Interviewer: What chemical problem does this site pose for a nanobody?

Designer: The target is the small ribosomal subunit protein eS24 from a Candidatus Woesearchaeota archaeon. The site mixes greasy helical side chains with charged strand residues and a tail rich in lysine, alanine and proline, so a binder has to cover nonpolar surface while accommodating the charges around it. Structures and outcomes here all come from a structure prediction model, so they are plausible guesses, not measurements.

Interviewer: The target sequence is: MELTITGQKENALLQRKDVTATLSFDKATPSNAEVAKALAAKLSTSEDTIVVKRIEGGFGTTSAKVHALVYASAEQKLRIEPKKKAKKVEGAPAPAAK

The starting nanobody is: QVQLQESGGGLVQPGGSLRLSCAASGDISSNYMMGWYRQAPGHQRELVAVKLSNGDTLYTESVKGRFTISRDNARKMVYLQMNSLKPEDTAVYYCNAEDASYYSGYYEYYDYWGQGTQVTVSS

Modelled complex:
């Protein structure tokens, strides 16, 4: 897959960047984990600092738009991101329900 | 599914005060982060104030001591009290909410934005 950064907007107060990118691929749309790895390599940072918000692609396409957050550190990511406790899953819609 | 609606903007003289309100509707968890951004003409949207899910507040330097963010979780409201307003505070102010959930091994992230409310500080 090929990833191209199309925009970066700094949020200094949260010590993170809002990153937009385009993604070109030969097969199925890459997973959030695969995209996070590619972003980390492109931005010279750790996967631990990245949240992939969404990958917007169409059926039968070989390109997608990526929206991601890149934190200054893994510690900052843990501070800002909502704290998760297990067991809020019951009744939650599946990710594919759009 | 979540809608945010700002209100309370308007025209005010320098040194004056305004209170912005943001009403959230729909399914949003109690752990979400809410904040206020603003965008002046010709500038990028900037974060002004945020209330983190742990209750901590952060303010951009230019508004510290003048603006106060507060939150009423029972009513799903967030407020921005703006005092000692300056012409450089003139902007469209946007309410924002960030929410995330974990479902069957999937991490889901959502952000929500209001339509904005205009604040104009002019004599």
């Amino acid at each position: 897959m090929e990833l191209t950064i199309t925009g970066q907007k700094e949020n200094a107060l949260l010590q993170r960047k809002d990153v937009t990118a385009t993604l070109s691929f030969d097969k199925a749309t890459p997973s959030n984990a695969e995209v996070a790895k590619a972003l980390a390599a492109k931005l010279s940072t750790s996967e631990d600092t990245i949240v992939v918000k969404r990958i917007e692609g169409g059926f039968g396409t070989t390109s997608a738009k990526v929206h991601a957050l890149v934190y200054a550190s893994a510690e900052q990511k843990l501070r800002i991101e909502p704290k998760k406790k297990a067991k809020k899953v019951e009744g939650a819609p599946a990710p594919a329900a759009k | 599914q979540v809608q945010l609606q700002e209100s309370g903007g308007g025209l005010v003289q320098p040194g004056g005060s305004l209170r912005l309100s943001c009403a959230a509707s729909g399914d949003i968890s109690s752990n979400y982060m809410m904040g206020w951004y603003r965008q002046a003409p010709g500038h990028q949207r900037e974060l002004v104030a945020v209330k983190l899910s742990n209750g901590d507040t952060l303010y951009t330097e230019s508004v510290k001591g003048r603006f106060t963010i507060s939150r009423d979780n029972a009513r799903k409201m967030v407020y921005l009290q703006m005092n000692s307003l300056k012409p450089e505070d003139t902007a469209v102010y946007y309410c924002n909410a960030e929410d995330a959930s974990y479902y069957s091994g999937y991490y889901e992230y959502y952000d929500y934005w209001g339509q904005g409310t205009q604040v104009t500080v002019s004599s």

How do they meet?

Designer: Numbering runs sequentially along each chain, not by an antibody scheme. The binder's framework, CDR1 and CDR2 cover the target's helical Leu13, Leu14 and Ile80. CDR3 reaches across the target's strands to its tail.

Interviewer: The first step mutates the binder with Met33Asn/Leu52Phe, in CDR1 and CDR2. What happens?

Designer: The modelled interface deteriorates. Both original residues lie against the target's Ile80, and the variant has no reliable placement. Asparagine may be too polar for that patch, or phenylalanine too bulky.

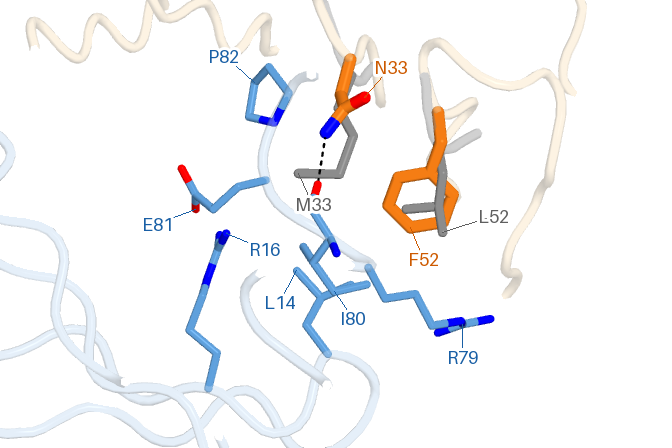
Met33Asn/Leu52Phe near the target's Ile80, with old side chains gray, new ones orange and target residues blue. Dashes in these pictures mark polar contacts in a single prediction; the discussion ignores those that don't recur across predictions.

Interviewer: What about Ser101Ile/Tyr106Val in CDR3?

Designer: The prediction is about level. Ser101 only grazes the target's Lys84, and neither Tyr106 nor either replacement holds a lasting contact, so little seems to be at stake.

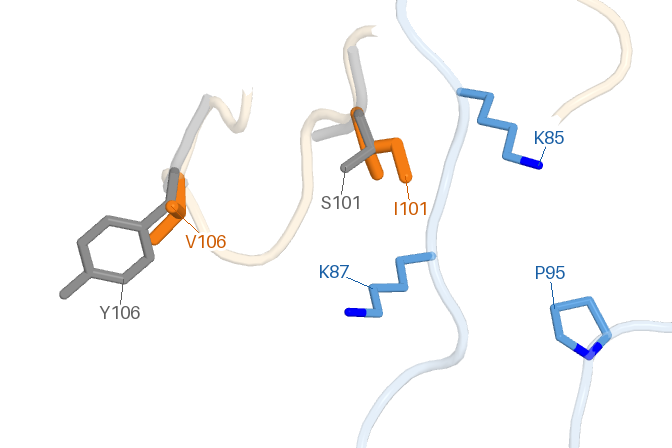
Ser101Ile/Tyr106Val with the target's Lys85, Lys87 and Pro95.

Interviewer: And Met33Ile/Tyr109Asp, in CDR1 and CDR3?

Designer: It is predicted to bind far worse. Met33 originally touches the target's Ile80, and Tyr109 covers its Lys53 and Leu69; afterwards the pose is uncertain. Aspartate might complement lysine, but offers little nonpolar surface, and branched isoleucine could also be responsible.

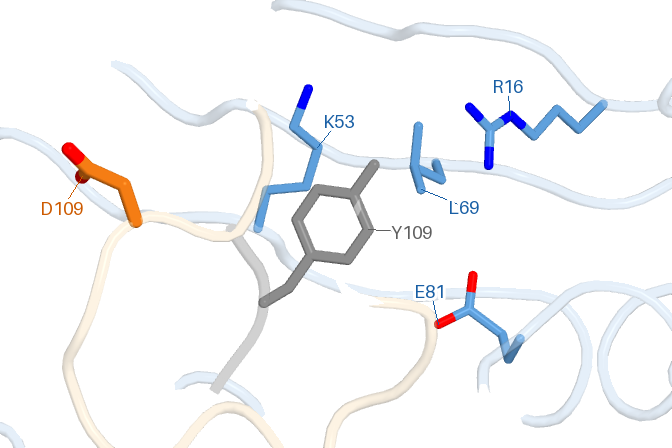
Tyr109Asp laid onto the earlier pose, near the target's Lys53, Leu69 and Glu81.

Interviewer: How does Leu58Tyr in CDR2 fare?

Designer: The calculation disfavors it. Leu58 rests on the target's Leu13, whereas the tyrosine variant finds no convincing pose. A broad, rigid ring probably fits this spot poorly.

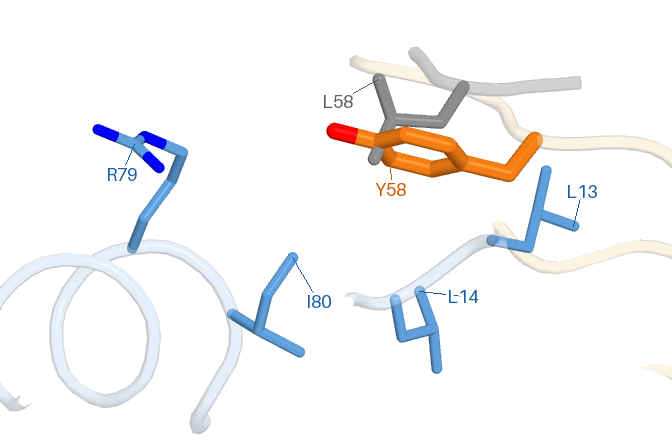
Leu58Tyr near the target's Leu13, Leu14, Arg79 and Ile80.

Interviewer: Next is Tyr59Leu/Asp111Ser, in CDR2 and CDR3.

Designer: The predicted effect is negative. Tyr59 only brushes the target's Leu13, while Asp111 forms a salt bridge with its Lys53. The variant cannot be placed reliably. Losing the charge pair is a plausible cause, though neither mutation is isolated.

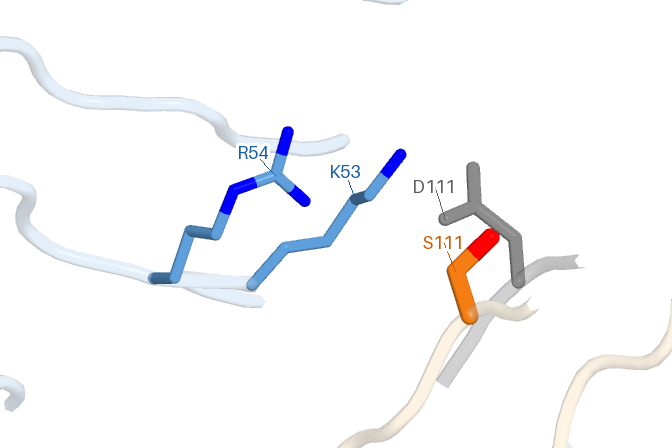
Asp111Ser beside the target's Lys53 and Arg54.

Interviewer: What does Tyr103Trp/Tyr106Phe do in CDR3?

Designer: The modelled interface is essentially no better or worse. Tyr103 lies on the target's Val89 and Ala92, and tryptophan meets its Lys87 instead, apparently an even trade. Position 106 stays unengaged.

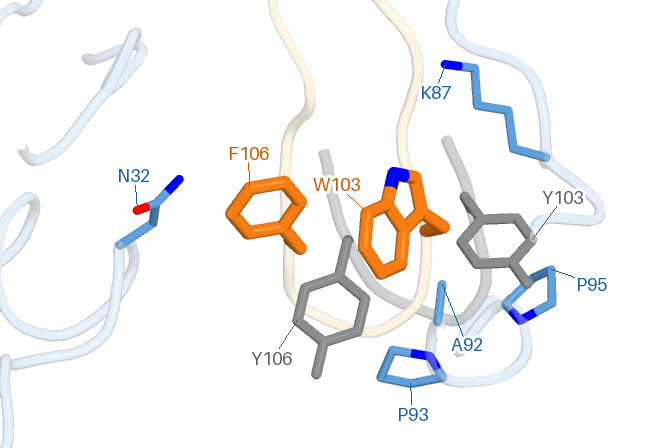
Tyr103Trp/Tyr106Phe with the old binder laid onto the new pose, near the target's Lys87, Ala92 and Pro93.

Interviewer: And Ser104Tyr in the same loop?

Designer: The predicted effect is neutral. Serine has no stable partner, and tyrosine reaches the target's Ala94 and Pro95. However, the binder's Leu47 leaves the target's Asn11, which may offset that. The starting design remains the running best.

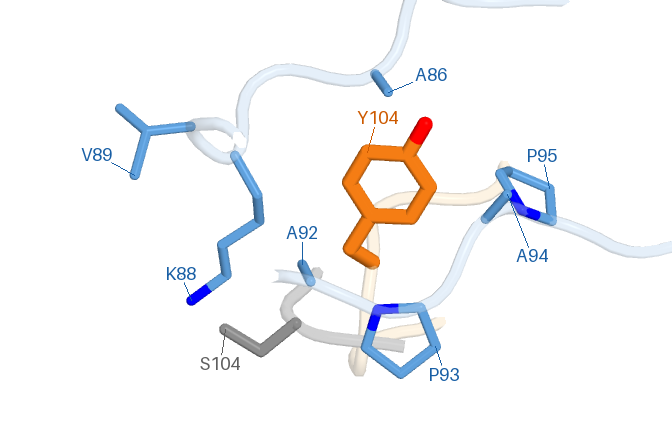
Ser104Tyr beside the target's tail, including Ala94 and Pro95.

Interviewer: What follows from Leu58Phe/Tyr106Asp?

Designer: This pair is predicted to bind worse. Leu58's contact with the target's Leu13 gives way to an uncertain pose. Tyr106 has no regular contact to lose, so I suspect another ill-fitting ring at 58, though the added charge could matter.

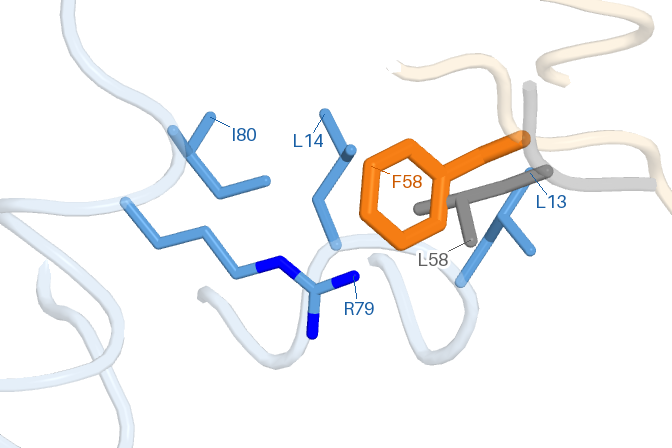
Leu58Phe near the target's Leu13 and Ile80.

Interviewer: Take Asn31Arg/Glu98Gly, in CDR1 and CDR3.

Designer: The calculation strongly disfavors it. Asn31 skims the target's Pro82 and Lys83, and Glu98 pairs with its Arg16; the variant has no dependable pose. Glycine removes that salt bridge, while arginine brings positive charge toward a run of lysines. Either could hurt.

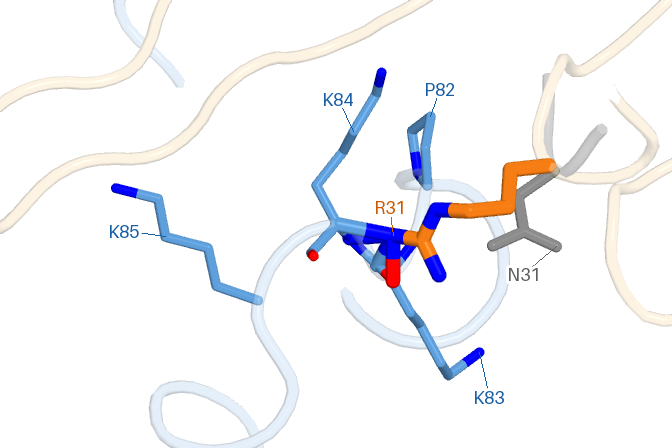
Asn31Arg near the target's Pro82, Lys83, Lys84 and Lys85.

Interviewer: What about Leu58Met/Glu108Tyr, in CDR2 and CDR3?

Designer: The modelled interface improves, making this the running best. Methionine keeps leucine's contact with the target's Leu13, perhaps flexing where rings cannot. Neither residue at 108 holds onto the target. The binder's Tyr102 gains the target's Ala86, while its Ala100 leaves the target's Pro82. These contacts don't reveal which mutation helps.

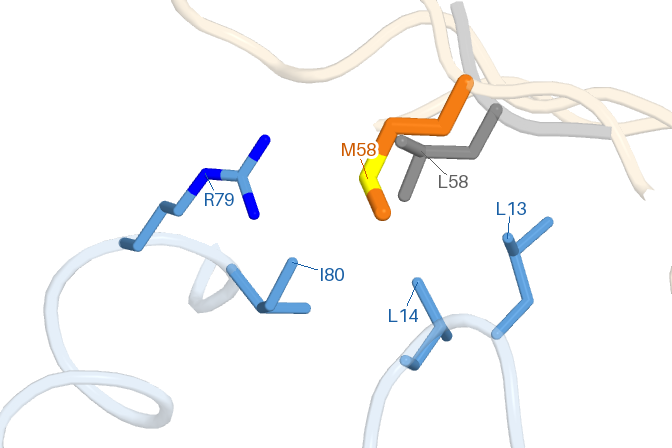
Leu58Met near the target's Leu13, Leu14 and Arg79.

Interviewer: On that background, what does Ser53Arg in CDR2 do?

Designer: The predicted effect is positive, and it joins the running best. Serine hydrogen-bonds to the backbone of the target's Lys83; arginine bonds to that of Ile80 instead, keeping contact with Pro82. The pose shifts, so the binder's Leu52 meets the target's Arg79 and its Asp56 forms a salt bridge there, though its Glu98 nears the target's like-charged Glu81. Arginine's long reach probably permits this new seating.

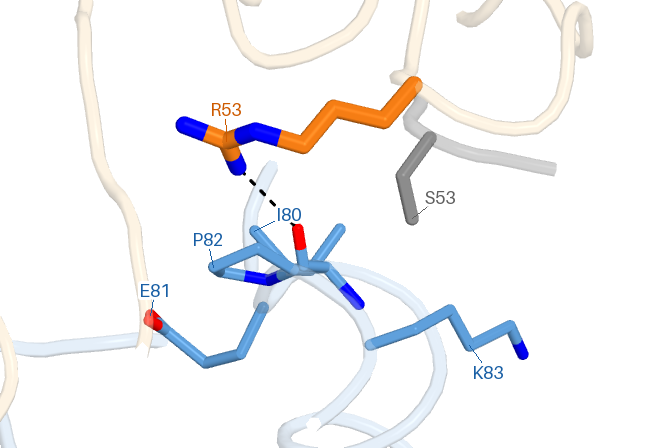
Ser53Arg beside the target's Ile80, Pro82 and Lys83.

Interviewer: And Glu98Gln in CDR3?

Designer: The modelled interface deteriorates sharply. Glutamine has nearly the same shape but no charge, and the salt bridge to the target's Arg16 disappears. The binder shifts, gaining a Met58 contact with the target's Arg79 but losing contacts with its Asn11 and Leu69. The attraction seems to outweigh any repulsion from the target's Glu81.

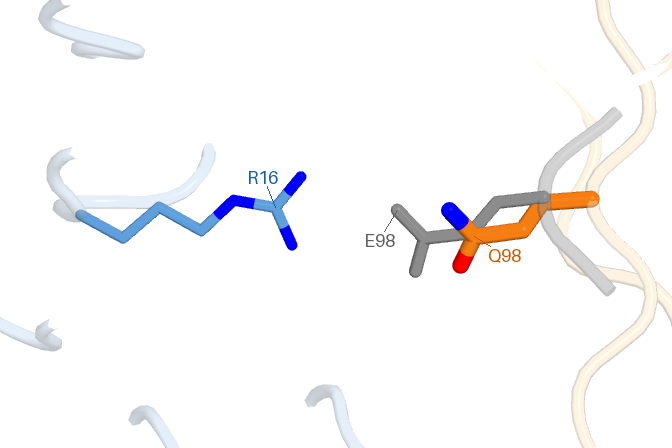
Glu98Gln beside the target's Arg16.

Interviewer: How does Ser104Tyr/Tyr109His fare in CDR3?

Designer: It is favored by the calculation and becomes the running best. Ser104 barely reaches the target's Val89, while tyrosine lies on its Ala92 and Pro93. His109 keeps the target's Lys53 but gives up Val51, Leu69 and a hydrogen bond to Glu81. The binder's Met58, Tyr102 and Tyr106 gain the target's Arg79, Lys83 and Lys88 respectively, although the Asp56 salt bridge goes. Wider tail coverage may explain the gain, but Ser104Tyr alone is neutral on the starting design, so the credit stays uncertain.

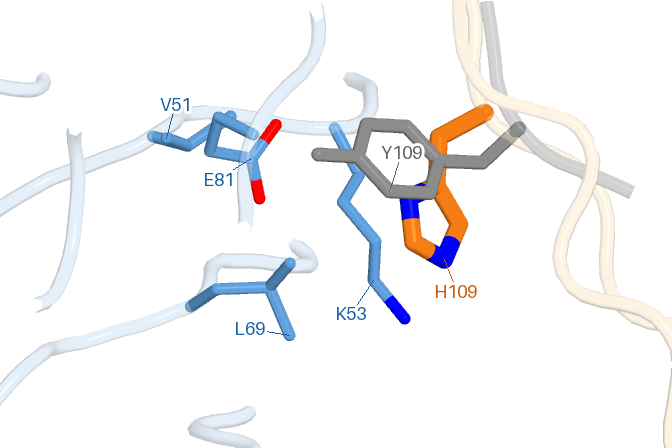
Tyr109His near the target's Val51, Lys53, Leu69 and Glu81.

Interviewer: Next comes Tyr59Arg/Tyr102Leu, in CDR2 and CDR3.

Designer: The variant is predicted to bind worse. Position 59 grazes the target's Leu13 either way. Tyr102 spans the target's Pro82, Lys83 and Lys84, whereas leucine just brushes Lys85. The ring probably suits proline and the lysines' carbon chains better. The binder's Thr60 also leaves the target's Leu13.

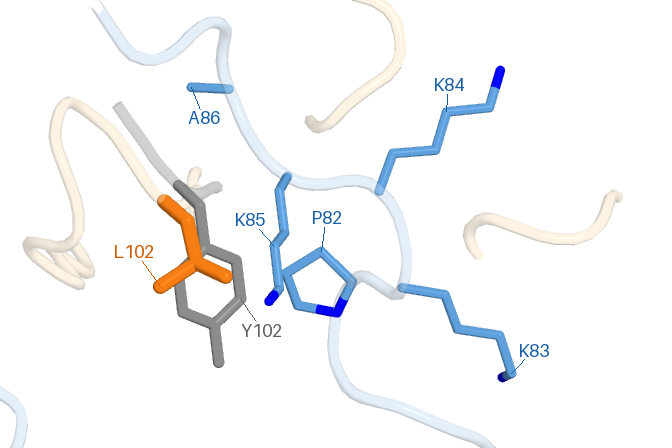
Tyr102Leu along the target's Pro82 through Ala86.

Interviewer: What about Tyr106Trp/Tyr112Gln in CDR3?

Designer: The calculation disfavors it. Tyr106 lies on the target's Lys88 and Pro95; tryptophan moves to Ala92, Pro93 and Ala94, hydrogen-bonding to the Ala92 backbone. Gln112 drops tyrosine's faint touch on the target's Lys98. The binder also loses contacts with the target's Leu13 and Lys83, which may cost more than the new bond supplies.

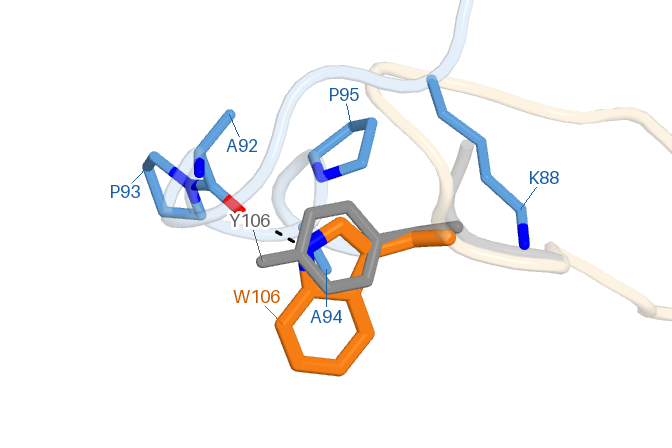
Tyr106Trp with the target's Lys88 and Ala92 through Pro95.

Interviewer: And Leu52Pro/Tyr107Phe, in CDR2 and CDR3?

Designer: The predicted effect is strongly negative. Proline keeps the target's Ile80 but loses its Arg79. Phenylalanine keeps the target's Val51, but loses Lys53, Pro82 and, lacking a hydroxyl, the hydrogen bond to Glu81. New backbone bonds from the binder's Asn54 to the target's Leu78 and Arg79 apparently cannot compensate. Either mutation could dominate.

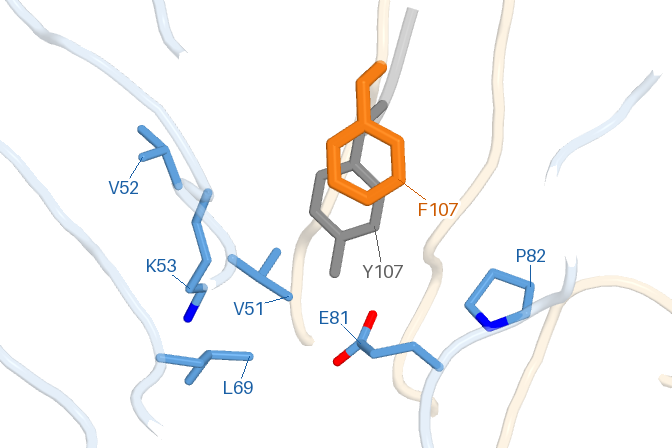
Tyr107Phe near the target's Val51, Lys53, Glu81 and Pro82.

Interviewer: What does Tyr59Ile/Ala100Glu do in those same loops?

Designer: The modelled interface deteriorates badly. Position 59 still grazes the target's Leu13, and glutamate, like alanine, touches its Pro82. But the pose shifts, shedding contacts with the target's Leu13, Leu14 and Lys83, even as the binder's Asp111 regains its salt bridge. A larger, charged residue may fit poorly against proline, though that isn't isolated.

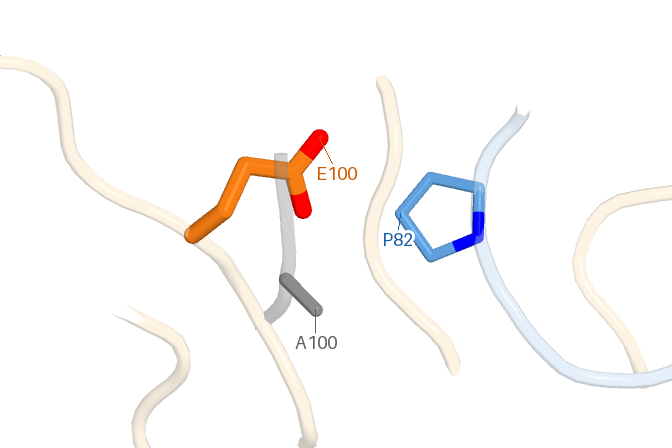
Ala100Glu beside the target's Pro82.

Interviewer: Consider Met33Ile/Tyr104Asp, in CDR1 and CDR3.

Designer: It is predicted to bind much worse. Met33 covers the target's Leu14 and Ile80, while isoleucine hardly reaches Ile80. Aspartate abandons tyrosine's hold on the target's Ala92 and Pro93. Both changes remove nonpolar packing, which scattered new contacts seem unable to replace.

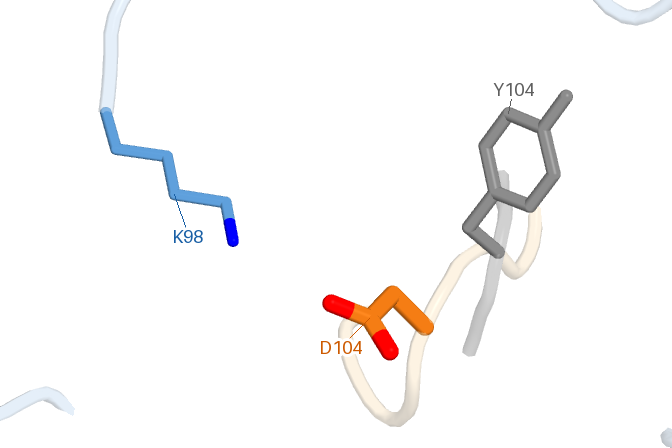
Tyr104Asp with the old binder laid onto the new pose, showing the target's Lys98.

Interviewer: And Arg53Ser/Tyr104His, in CDR2 and CDR3?

Designer: The calculation disfavors it heavily. Serine returns to the backbone of the target's Lys83, giving up Ile80 and Pro82, and histidine lets go of its Ala92 and Pro93. The pose shifts, gaining polar contacts but losing packing on the target's Leu13, Leu14 and Arg79. This fits the earlier benefit of Arg53, though histidine may contribute.

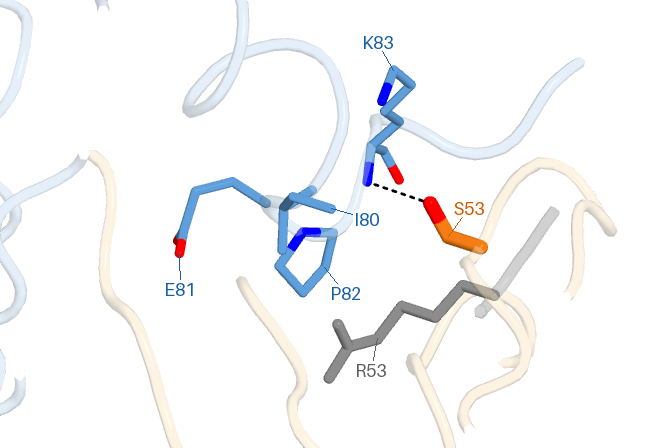
Arg53Ser beside the target's Ile80, Pro82 and Lys83.

Interviewer: Which design is best overall?

Designer: The one carrying Ser53Arg/Leu58Met/Ser104Tyr/Glu108Tyr/Tyr109His. It is predicted to bind far better than the start, with a confidently modelled interface.

Its sequence is: QVQLQESGGGLVQPGGSLRLSCAASGDISSNYMMGWYRQAPGHQRELVAVKLRNGDTMYTESVKGRFTISRDNARKMVYLQMNSLKPEDTAVYYCNAEDASYYYGYYYHYDYWGQGTQVTVSS

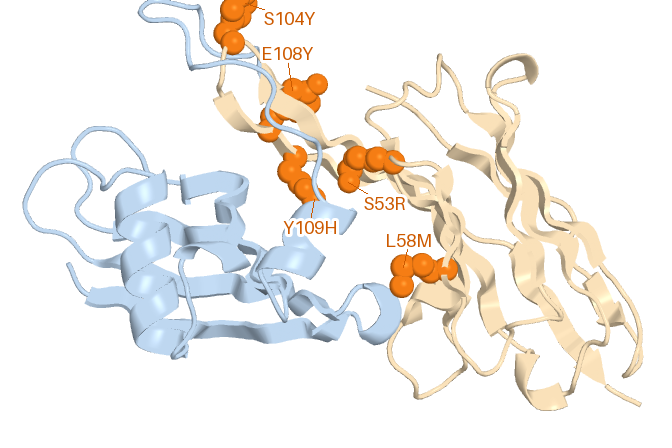
The final complex, with the target pale blue, the binder pale orange and side chains that differ from the start as orange spheres.

Interviewer: What does this target want from a binder?

Designer: The predictions favor nonpolar, non-aromatic side chains over the target's Leu13, Leu14 and Ile80, supplied by the binder's Met33, Leu47, Leu52 and Met58. The clearest preferences, from single mutations, are a negative charge at binder position 98 for the target's Arg16, and arginine at 53 for the backbone of its Ile80.

Paired mutations suggest keeping the binder's Ala100 small, its Tyr107 hydroxyl available to the target's Glu81, and tyrosines at 102, 104 and 106 along the proline-rich tail. Histidine at 109 is enough to cover the target's Lys53.

The calculations argue against neutralizing the binder's Glu98 or putting a large ring at 58 and, less certainly, against replacing Met33 or putting aspartate at 104 or 109. They also suggest that a new hydrogen bond or salt bridge is a poor trade for packing on the target's helices.